# Minibinder side chains at a response regulator receiver surface

This site on a response regulator receiver from Pseudomonadota posed a problem of mixed chemistry. Aromatic and aliphatic side chains lay among charged ones, across helix and strand. A binder covering such a surface has to shield nonpolar groups from water while leaving polar groups either solvated or paired.

Target sequence: MDLVSTSNTGASILIVDSDIIVRNALGDYLRHCGYRVVEAASSDEALLALGETSLSVDVVLCDTAVAGSLTGFELAMWVRRNRPELEVRLAASVEGATKVAANLCDSGPHLARPYEPQGVVDYIVQRRATQQRNSSQSSSHD

Starting minibinder, 64 residues: MEEAKERIRRIYDEALAKSLDAAYLALYRMYLAIQAGGYTKEEADELFDLIFEKMEEVRRRAAQ

Co-folded model of the target and the binder:
Amino acid sequence: MDLVSTSNTGASILIVDSDIIVRNALGDYLRHCGYRVVEAASSDEALLALGETSLSVDVVLCDTAVAGSLTGFELAMWVRRNRPELEVRLAASVEGATKVAANLCDSGPHLARPYEPQGVVDYIVQRRATQQRNSSQSSSHD
Amino acid sequence: MEEAKERIRRIYDEALAKSLDAAYLALYRMYLAIQAGGYTKEEADELFDLIFEKMEEVRRRAAQ
Repeated sequence: MDLVSTSNTGASILIVDSDIIVRNALGDYLRHCGYRVVEAASSDEALLALGETSLSVDVVLCDTAVAGSLTGFELAMWVRRNRPELEVRLAASVEGATKVAANLCDSGPHLARPYEPQGVVDYIVQRRATQQRNSSQSSSHD
Repeated sequence: MEEAKERIRRIYDEALAKSLDAAYLALYRMYLAIQAGGYTKEEADELFDLIFEKMEEVRRRAAQ
């Protein structure tokens, strides 16, 4: 086996999502099933990444509500017009994004999901619920 | 496929008659439904092309 001539070319996914909890959880999931993951916290960061010639991206997974100059929908339109060879997936919910990620793992480098995708959804929901609970004070009496 | 395209055009035209905002929202919702709807990649791409064509029309009208 000639490892020198075979680039480790695992397909690359650009995750575009302003929510760091979501971006980290989906990125970890996709990395565990063998993808290289590029993360963008805004549509502007995504455009920069897509313009970088040394950075290979095969799939864009984009949150519809992502921050930046373009909405997620507008970014998807931009990619279809300017980079029609790229696959673009919009997600309007954590459940939708996780389903896309799981489907990508099924056809990804490992041909397998690293763990149950519902666990990703549950983790994100719990992190958000904990964050919300921590931001409110509750006093049953003085 | 032609039936699905006709449905998209009809929904778009009906929404546009109400407002540009209604047309935009209709296109957005149809995009999400197509993405979720069990189409092959080729079928979905064809429907997405129509969606994007209409979205460009909405943007053009909004700029007037």

All structures and outcomes here reflect a computational model's view of the interface, and none was measured in a laboratory. Each variant was a single mutation of the best design so far and was compared with that design.

## Helix 2 at position 28

The first mutation, Y28M, exchanged a tyrosine on the binder's helix 2 for methionine. The starting design could not be placed reliably on the target, so the tyrosine had no assignable contacts. With this mutation made, binding was predicted to be far better, and Y28M was carried forward.

M28 packed against the target's T64 and F73. A slender, flexible side chain probably fitted a space that could not easily take a rigid aromatic ring.

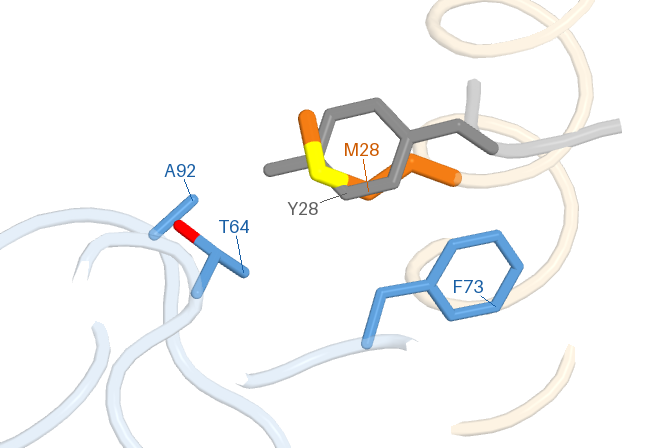
Y28M is shown with the old side chain in gray, the new one in orange, and target residues T64, F73 and A92 in blue. Dashes in these pictures mark polar contacts in a single prediction; the description keeps to bonds found in a majority of the models.

## Helix 3 opposite the target's M77

R59M replaced an arginine on helix 3 that only grazed the target's E74. On evaluation, this binder was predicted to bind more strongly than the best design so far, and the mutation was kept. M59 rested on the target's M77, suggesting that nonpolar contact was worth more here than a marginal approach between opposite charges.

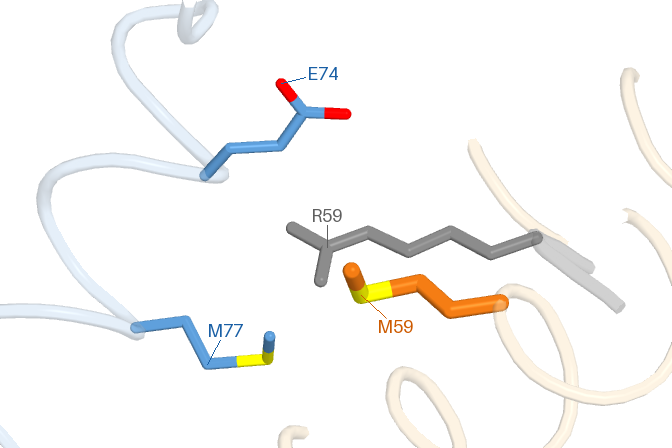
R59M is shown with target residues E74 and M77.

M59E then put a carboxylate in place of the methionine lying against the target's M77. For the binder carrying it, the modelled association was strongly disfavored relative to the best design so far, and M59 stayed.

E59 still touched M77 and added a salt bridge to the target's R81. The cost of stripping water from a charge beside a nonpolar residue may have exceeded what that pairing returned, which would fit methionine outranking both charged residues here.

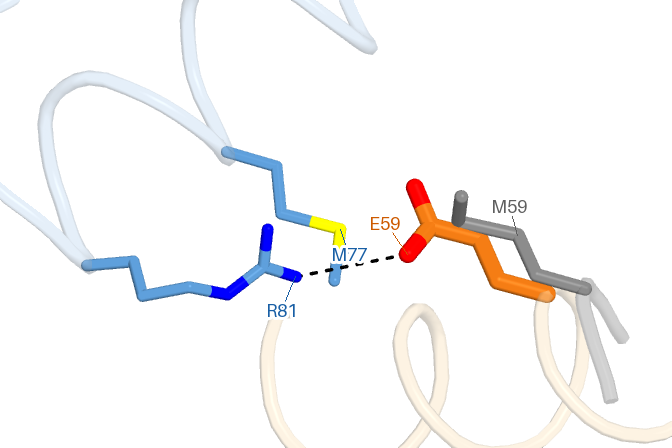
M59E is shown with target residues M77 and R81.

One helical turn earlier, M55F changed a methionine that contacted the target's F73 and M77. In the predictions, this mutation appeared to boost binding, and it joined Y28M+R59M.

F55 spanned the target's F73, E74 and M77, and its neighbors adjusted. The binder's Y24 gained packing on E74, while its Y31 gained packing on M77 and a hydrogen bond to the target backbone at V88. In exchange, the binder's F52 left the target's F73 and A76, and M59 left M77. The broad ring probably seated both helices more favorably.

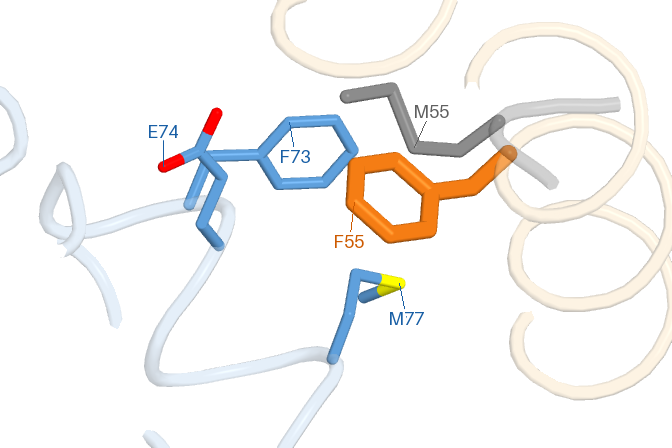
M55F is shown with target residues F73, E74 and M77.

## Around the target's F73 and neighboring strand

M28I introduced a branched side chain where methionine had reached the target's T64 and F73. With isoleucine there, binding was expected to be far poorer, so M28 was retained.

I28 kept F73 but missed T64. The binder also lost Y24's packing on E74 and Y31's hydrogen bond to V88. Since methionine outranked both isoleucine and tyrosine, the position seemed to need reach and flexibility as well as nonpolar character.

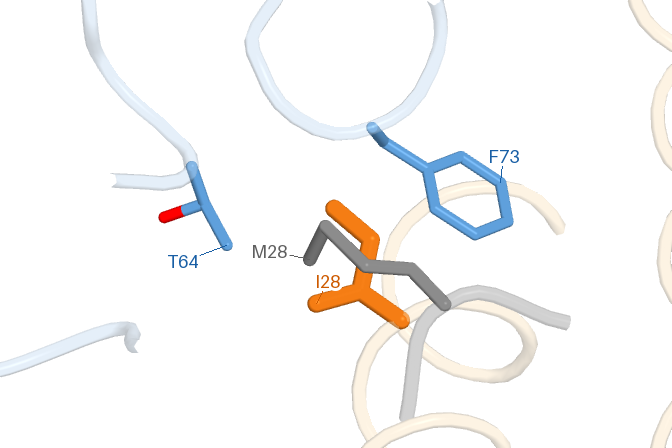
M28I is shown with target residues T64 and F73.

Q35D altered a helix 2 glutamine that lay against the target's R89 and L90 and hydrogen-bonded to the L90 backbone. This binder was computed to bind much more weakly than the best design so far and was set aside.

D35 held no consistent contact with the target, and the binder's Y24 no longer packed on E74. Aspartate is one carbon shorter than glutamine and lacks its amide donor, so it probably could neither reach the strand nor pair with it in the same way.

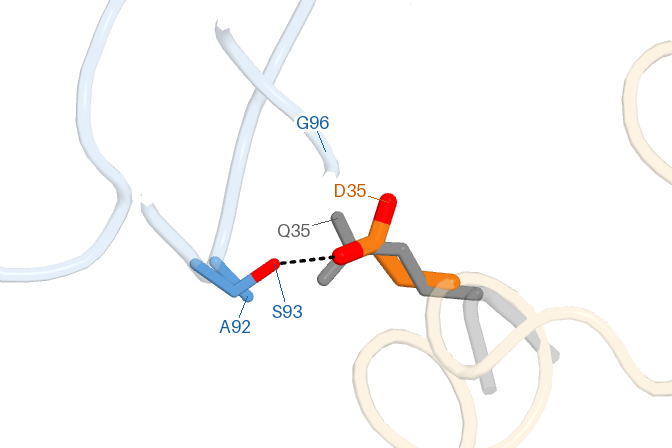
Q35D is shown with the old binder laid onto the new pose, beside target residues A92, S93 and G96.

On helix 3, I51F enlarged an isoleucine that touched the target's F73. For this variant, the predicted association was heavily disfavored relative to the best design so far, and I51 remained.

F51 lost F73 and only brushed the target's M77. The binder's Y31 gained contact with the target's R80 but lost its bond to V88. R80 also lost a hydrogen bond with the binder's D45 backbone and a salt bridge with its D49. The larger ring may have shifted helix 3 enough to break these polar links.

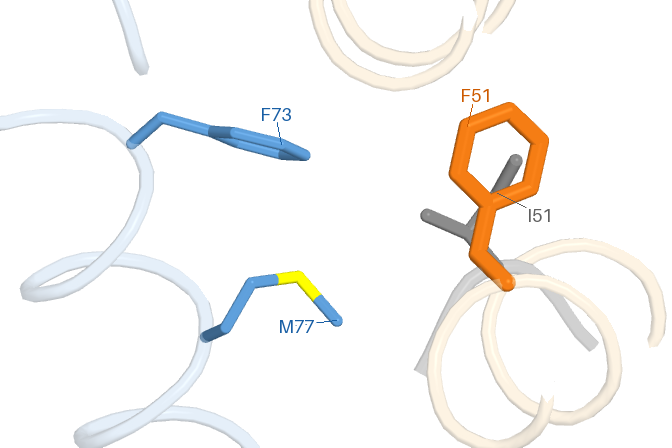
I51F is shown with target residues F73 and M77.

Q35F placed an aromatic ring where glutamine had packed on the target's R89 and L90 and bonded to the strand backbone. As modelled, the mutation appeared to compromise binding severely, and it was not adopted.

F35 contacted the target's R89 and V100 but gave up L90. The binder's M28 also lost T64, and its Y31 lost the V88 bond. Neither aspartate nor phenylalanine preserved the hydrogen bond to L90, which pointed to the glutamine amide as the useful feature.

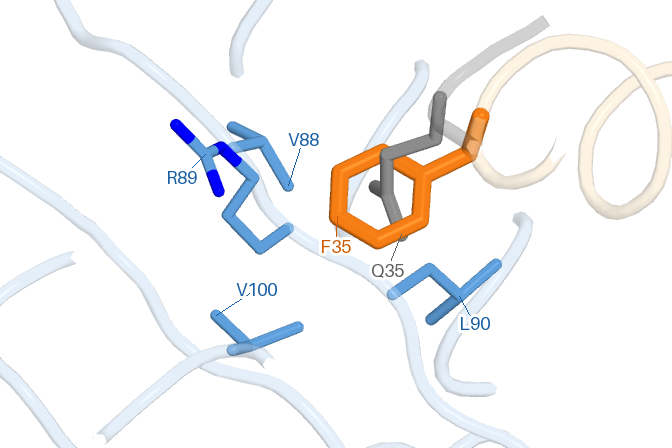
Q35F is shown with target residues V88, R89, L90 and V100.

F55E swapped the ring covering the target's F73, E74 and M77 for an acid. With this change, binding was predicted to be much poorer, and F55 was kept.

Of those three partners, E55 retained only M77. The binder's E56 lost its salt bridge to the target's R81, although its L32 gained contact with the target's A91. The likely costs were reduced cover over F73 and a negative charge brought near E74.

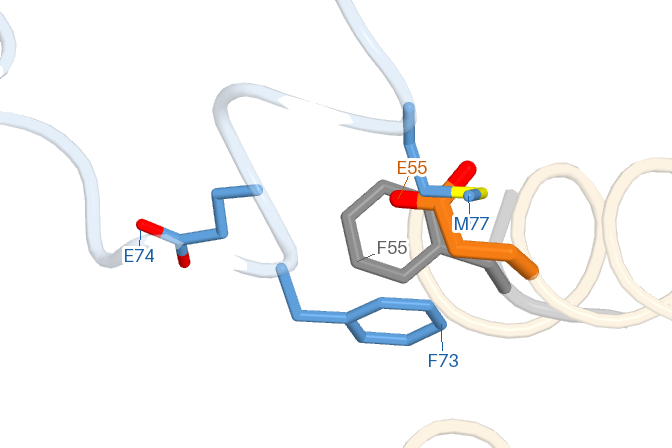
F55E is shown with target residues F73, E74 and M77.

## The middle of helix 2

L27W substituted tryptophan for a leucine resting on the target's F73. When evaluated, this binder was predicted to bind far more weakly than the best design so far, so leucine stayed.

W27 still met F73, but the binder's I51 no longer did. Its Y24 also stopped packing on E74, and its D45 backbone lost the bond to R80. The bulky indole probably held its own contact at the expense of the wider fit.

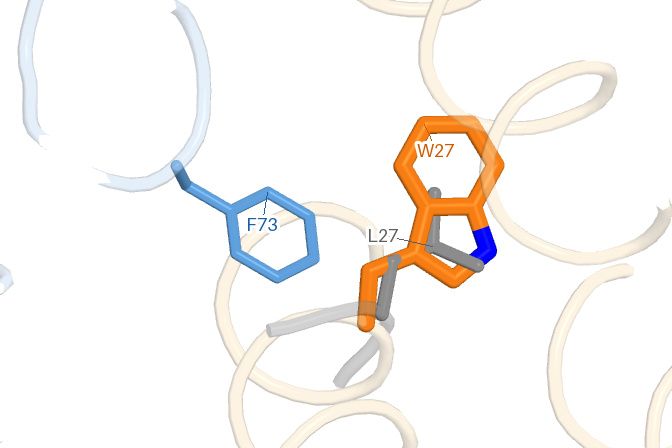
L27W is shown with target residue F73.

Y31A cut back a tyrosine that packed against the target's F73, M77 and L90 and hydrogen-bonded to the V88 backbone. For the alanine variant, the computed association was greatly disfavored relative to the best design so far, and Y31 was retained.

A31 made only glancing contact with F73 and L90, and the binder's I51 came away from F73. A methyl group apparently could not replace a ring that had bridged the target's helix and strand.

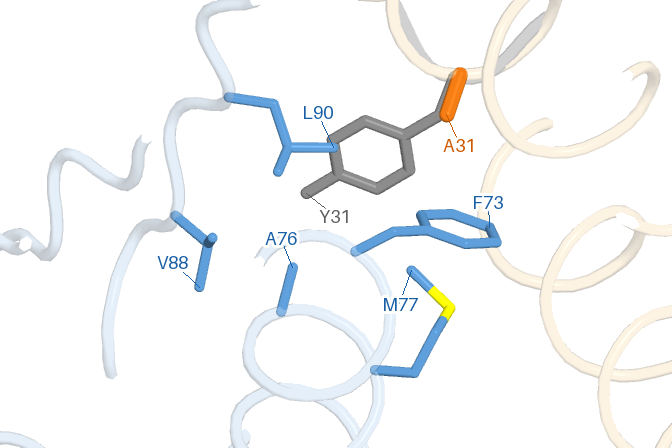
Y31A is shown with target residues F73, A76, M77, V88 and L90.

Next door, L32Y changed a leucine that sat against the target's L90. In the model, this mutation appeared to weaken binding sharply, and it was dropped.

The variant had no dependable placement on the target, so its contacts could not explain the result. Crowding of the strand by the longer, stiffer tyrosine was one possibility.

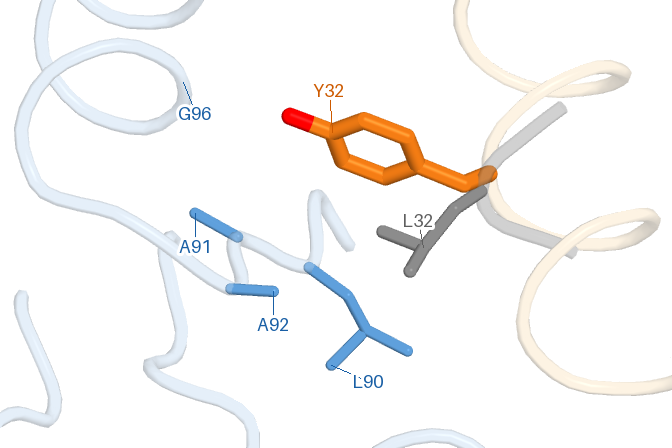
L32Y is shown with target residues L90, A91, A92 and G96.

Y31K put lysine in place of the tyrosine that linked the target's F73, M77, L90 and V88. With lysine installed, binding was expected to be far poorer, and the tyrosine again stayed.

The position of this binder was also too uncertain to assign contacts. Together with the alanine result, it suggested that a long charged chain was no substitute for an aromatic face in this largely nonpolar setting.

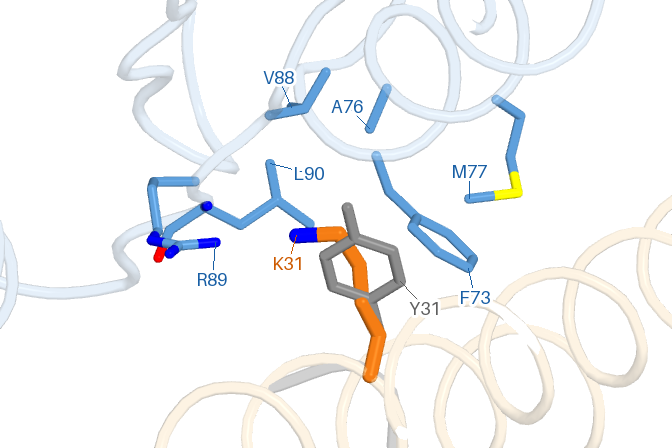
Y31K is shown with the variant laid onto the earlier design's pose, beside target residues F73, A76, M77, V88, R89 and L90.

## Helix 3 along the target's helix

F55I kept position 55 nonpolar while removing the ring that lay over the target's F73, E74 and M77. This binder was computed to bind much more weakly than the best design so far, and F55 remained.

I55 touched F73 and M77 but not E74. The binder's Y24 lost its packing on E74, and its Y31 lost both M77 and the V88 bond, the same contacts that had arrived with phenylalanine. Across methionine, glutamate and isoleucine, the missing feature seemed to be a broad, flat surface.

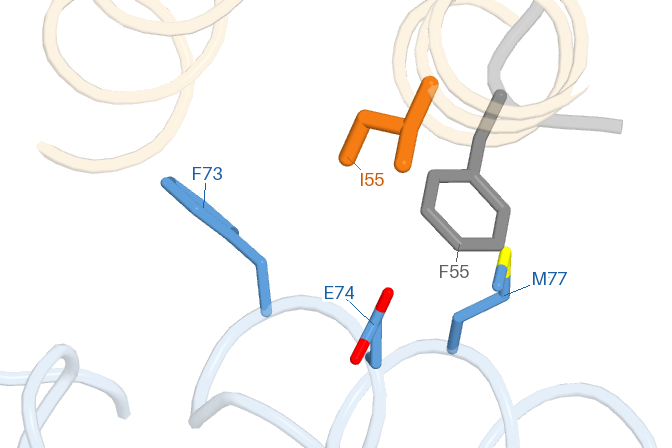
F55I is shown with target residues F73, E74 and M77.

Near the binder's C-terminus, A62R lengthened an alanine that had no persistent contact with the target. For the binder carrying it, the predicted association was favored over the best design so far, and A62R was carried forward.

R62 only skimmed the target's E74, so direct contacts explained little, although longer-range attraction between the charges may have helped. The binder's Y31 lost its hydrogen bond to V88, implying that this bond was dispensable despite its absence from several poorer variants.

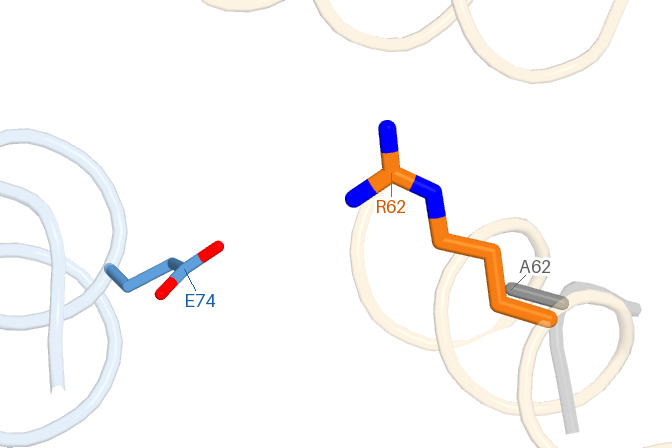
A62R is shown with target residue E74.

F52M replaced a phenylalanine lying against the target's M77, R80 and R81. In the predictions, it appeared to be roughly neutral, and the best design so far kept F52.

M52 held the same partners. The binder's Y31 gained packing on R80, while its D45 backbone lost the bond to R80 and its I51 left F73. Methionine probably covered M77 and the arginines' aliphatic stems about as well as the ring had.

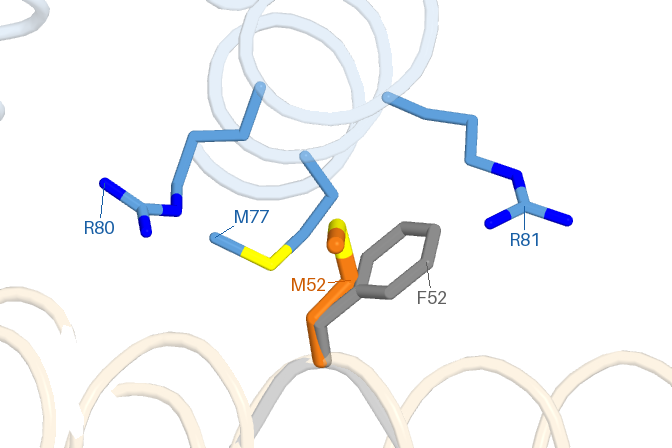
F52M is shown with target residues M77, R80 and R81.

## The whole interface

The best design overall carried Y28M+M55F+R59M+A62R. It had a confidently modelled interface and was predicted to bind far better than the start.

Final sequence: MEEAKERIRRIYDEALAKSLDAAYLALMRMYLAIQAGGYTKEEADELFDLIFEKFEEVMRRRAQ

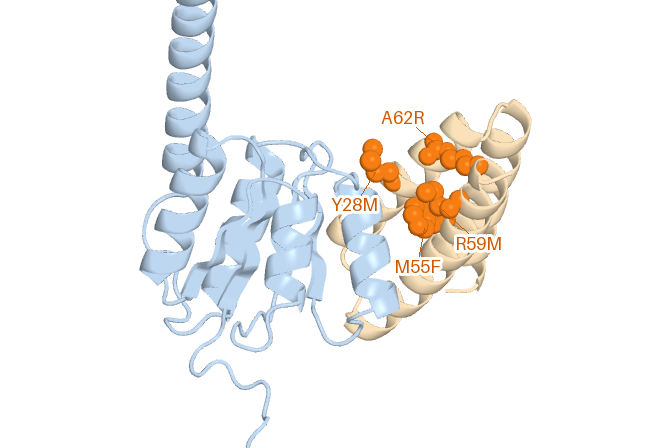
The final complex is shown with the target in pale blue, the binder in pale orange, and the side chains that differ from the start as orange spheres.

The predictions favored closely fitted nonpolar cover over the target's F73, M77 and L90. On the binder, that meant flexible methionine at 28, aromatic rings at 31 and 55, and medium-sized aliphatic residues at 27, 32 and 51. Position 52 accepted phenylalanine or methionine. Methionine was preferred at 59, although that comparison preceded M55F, after which its target contact disappeared.

Around this center, the predictions favored glutamine at 35 to pair with the target's L90 backbone, and arginine at 62 near its E74. In the final model, the binder's Y24 also hydrogen-bonded to the target's T71 and E74. The target's R80 formed salt bridges with the binder's D45 and D49 and packed against its F48, while R81 paired with the binder's E56. Those supporting residues were never mutated, so their individual worth remained untested.

The predictions argued against larger aromatics at binder positions 27, 28, 32 and 51, isoleucine at 28 or 55, acids at 55 or 59, and removal of the Y31 ring or Q35 amide. They favored side chains whose length and shape let their neighbors stay in contact too.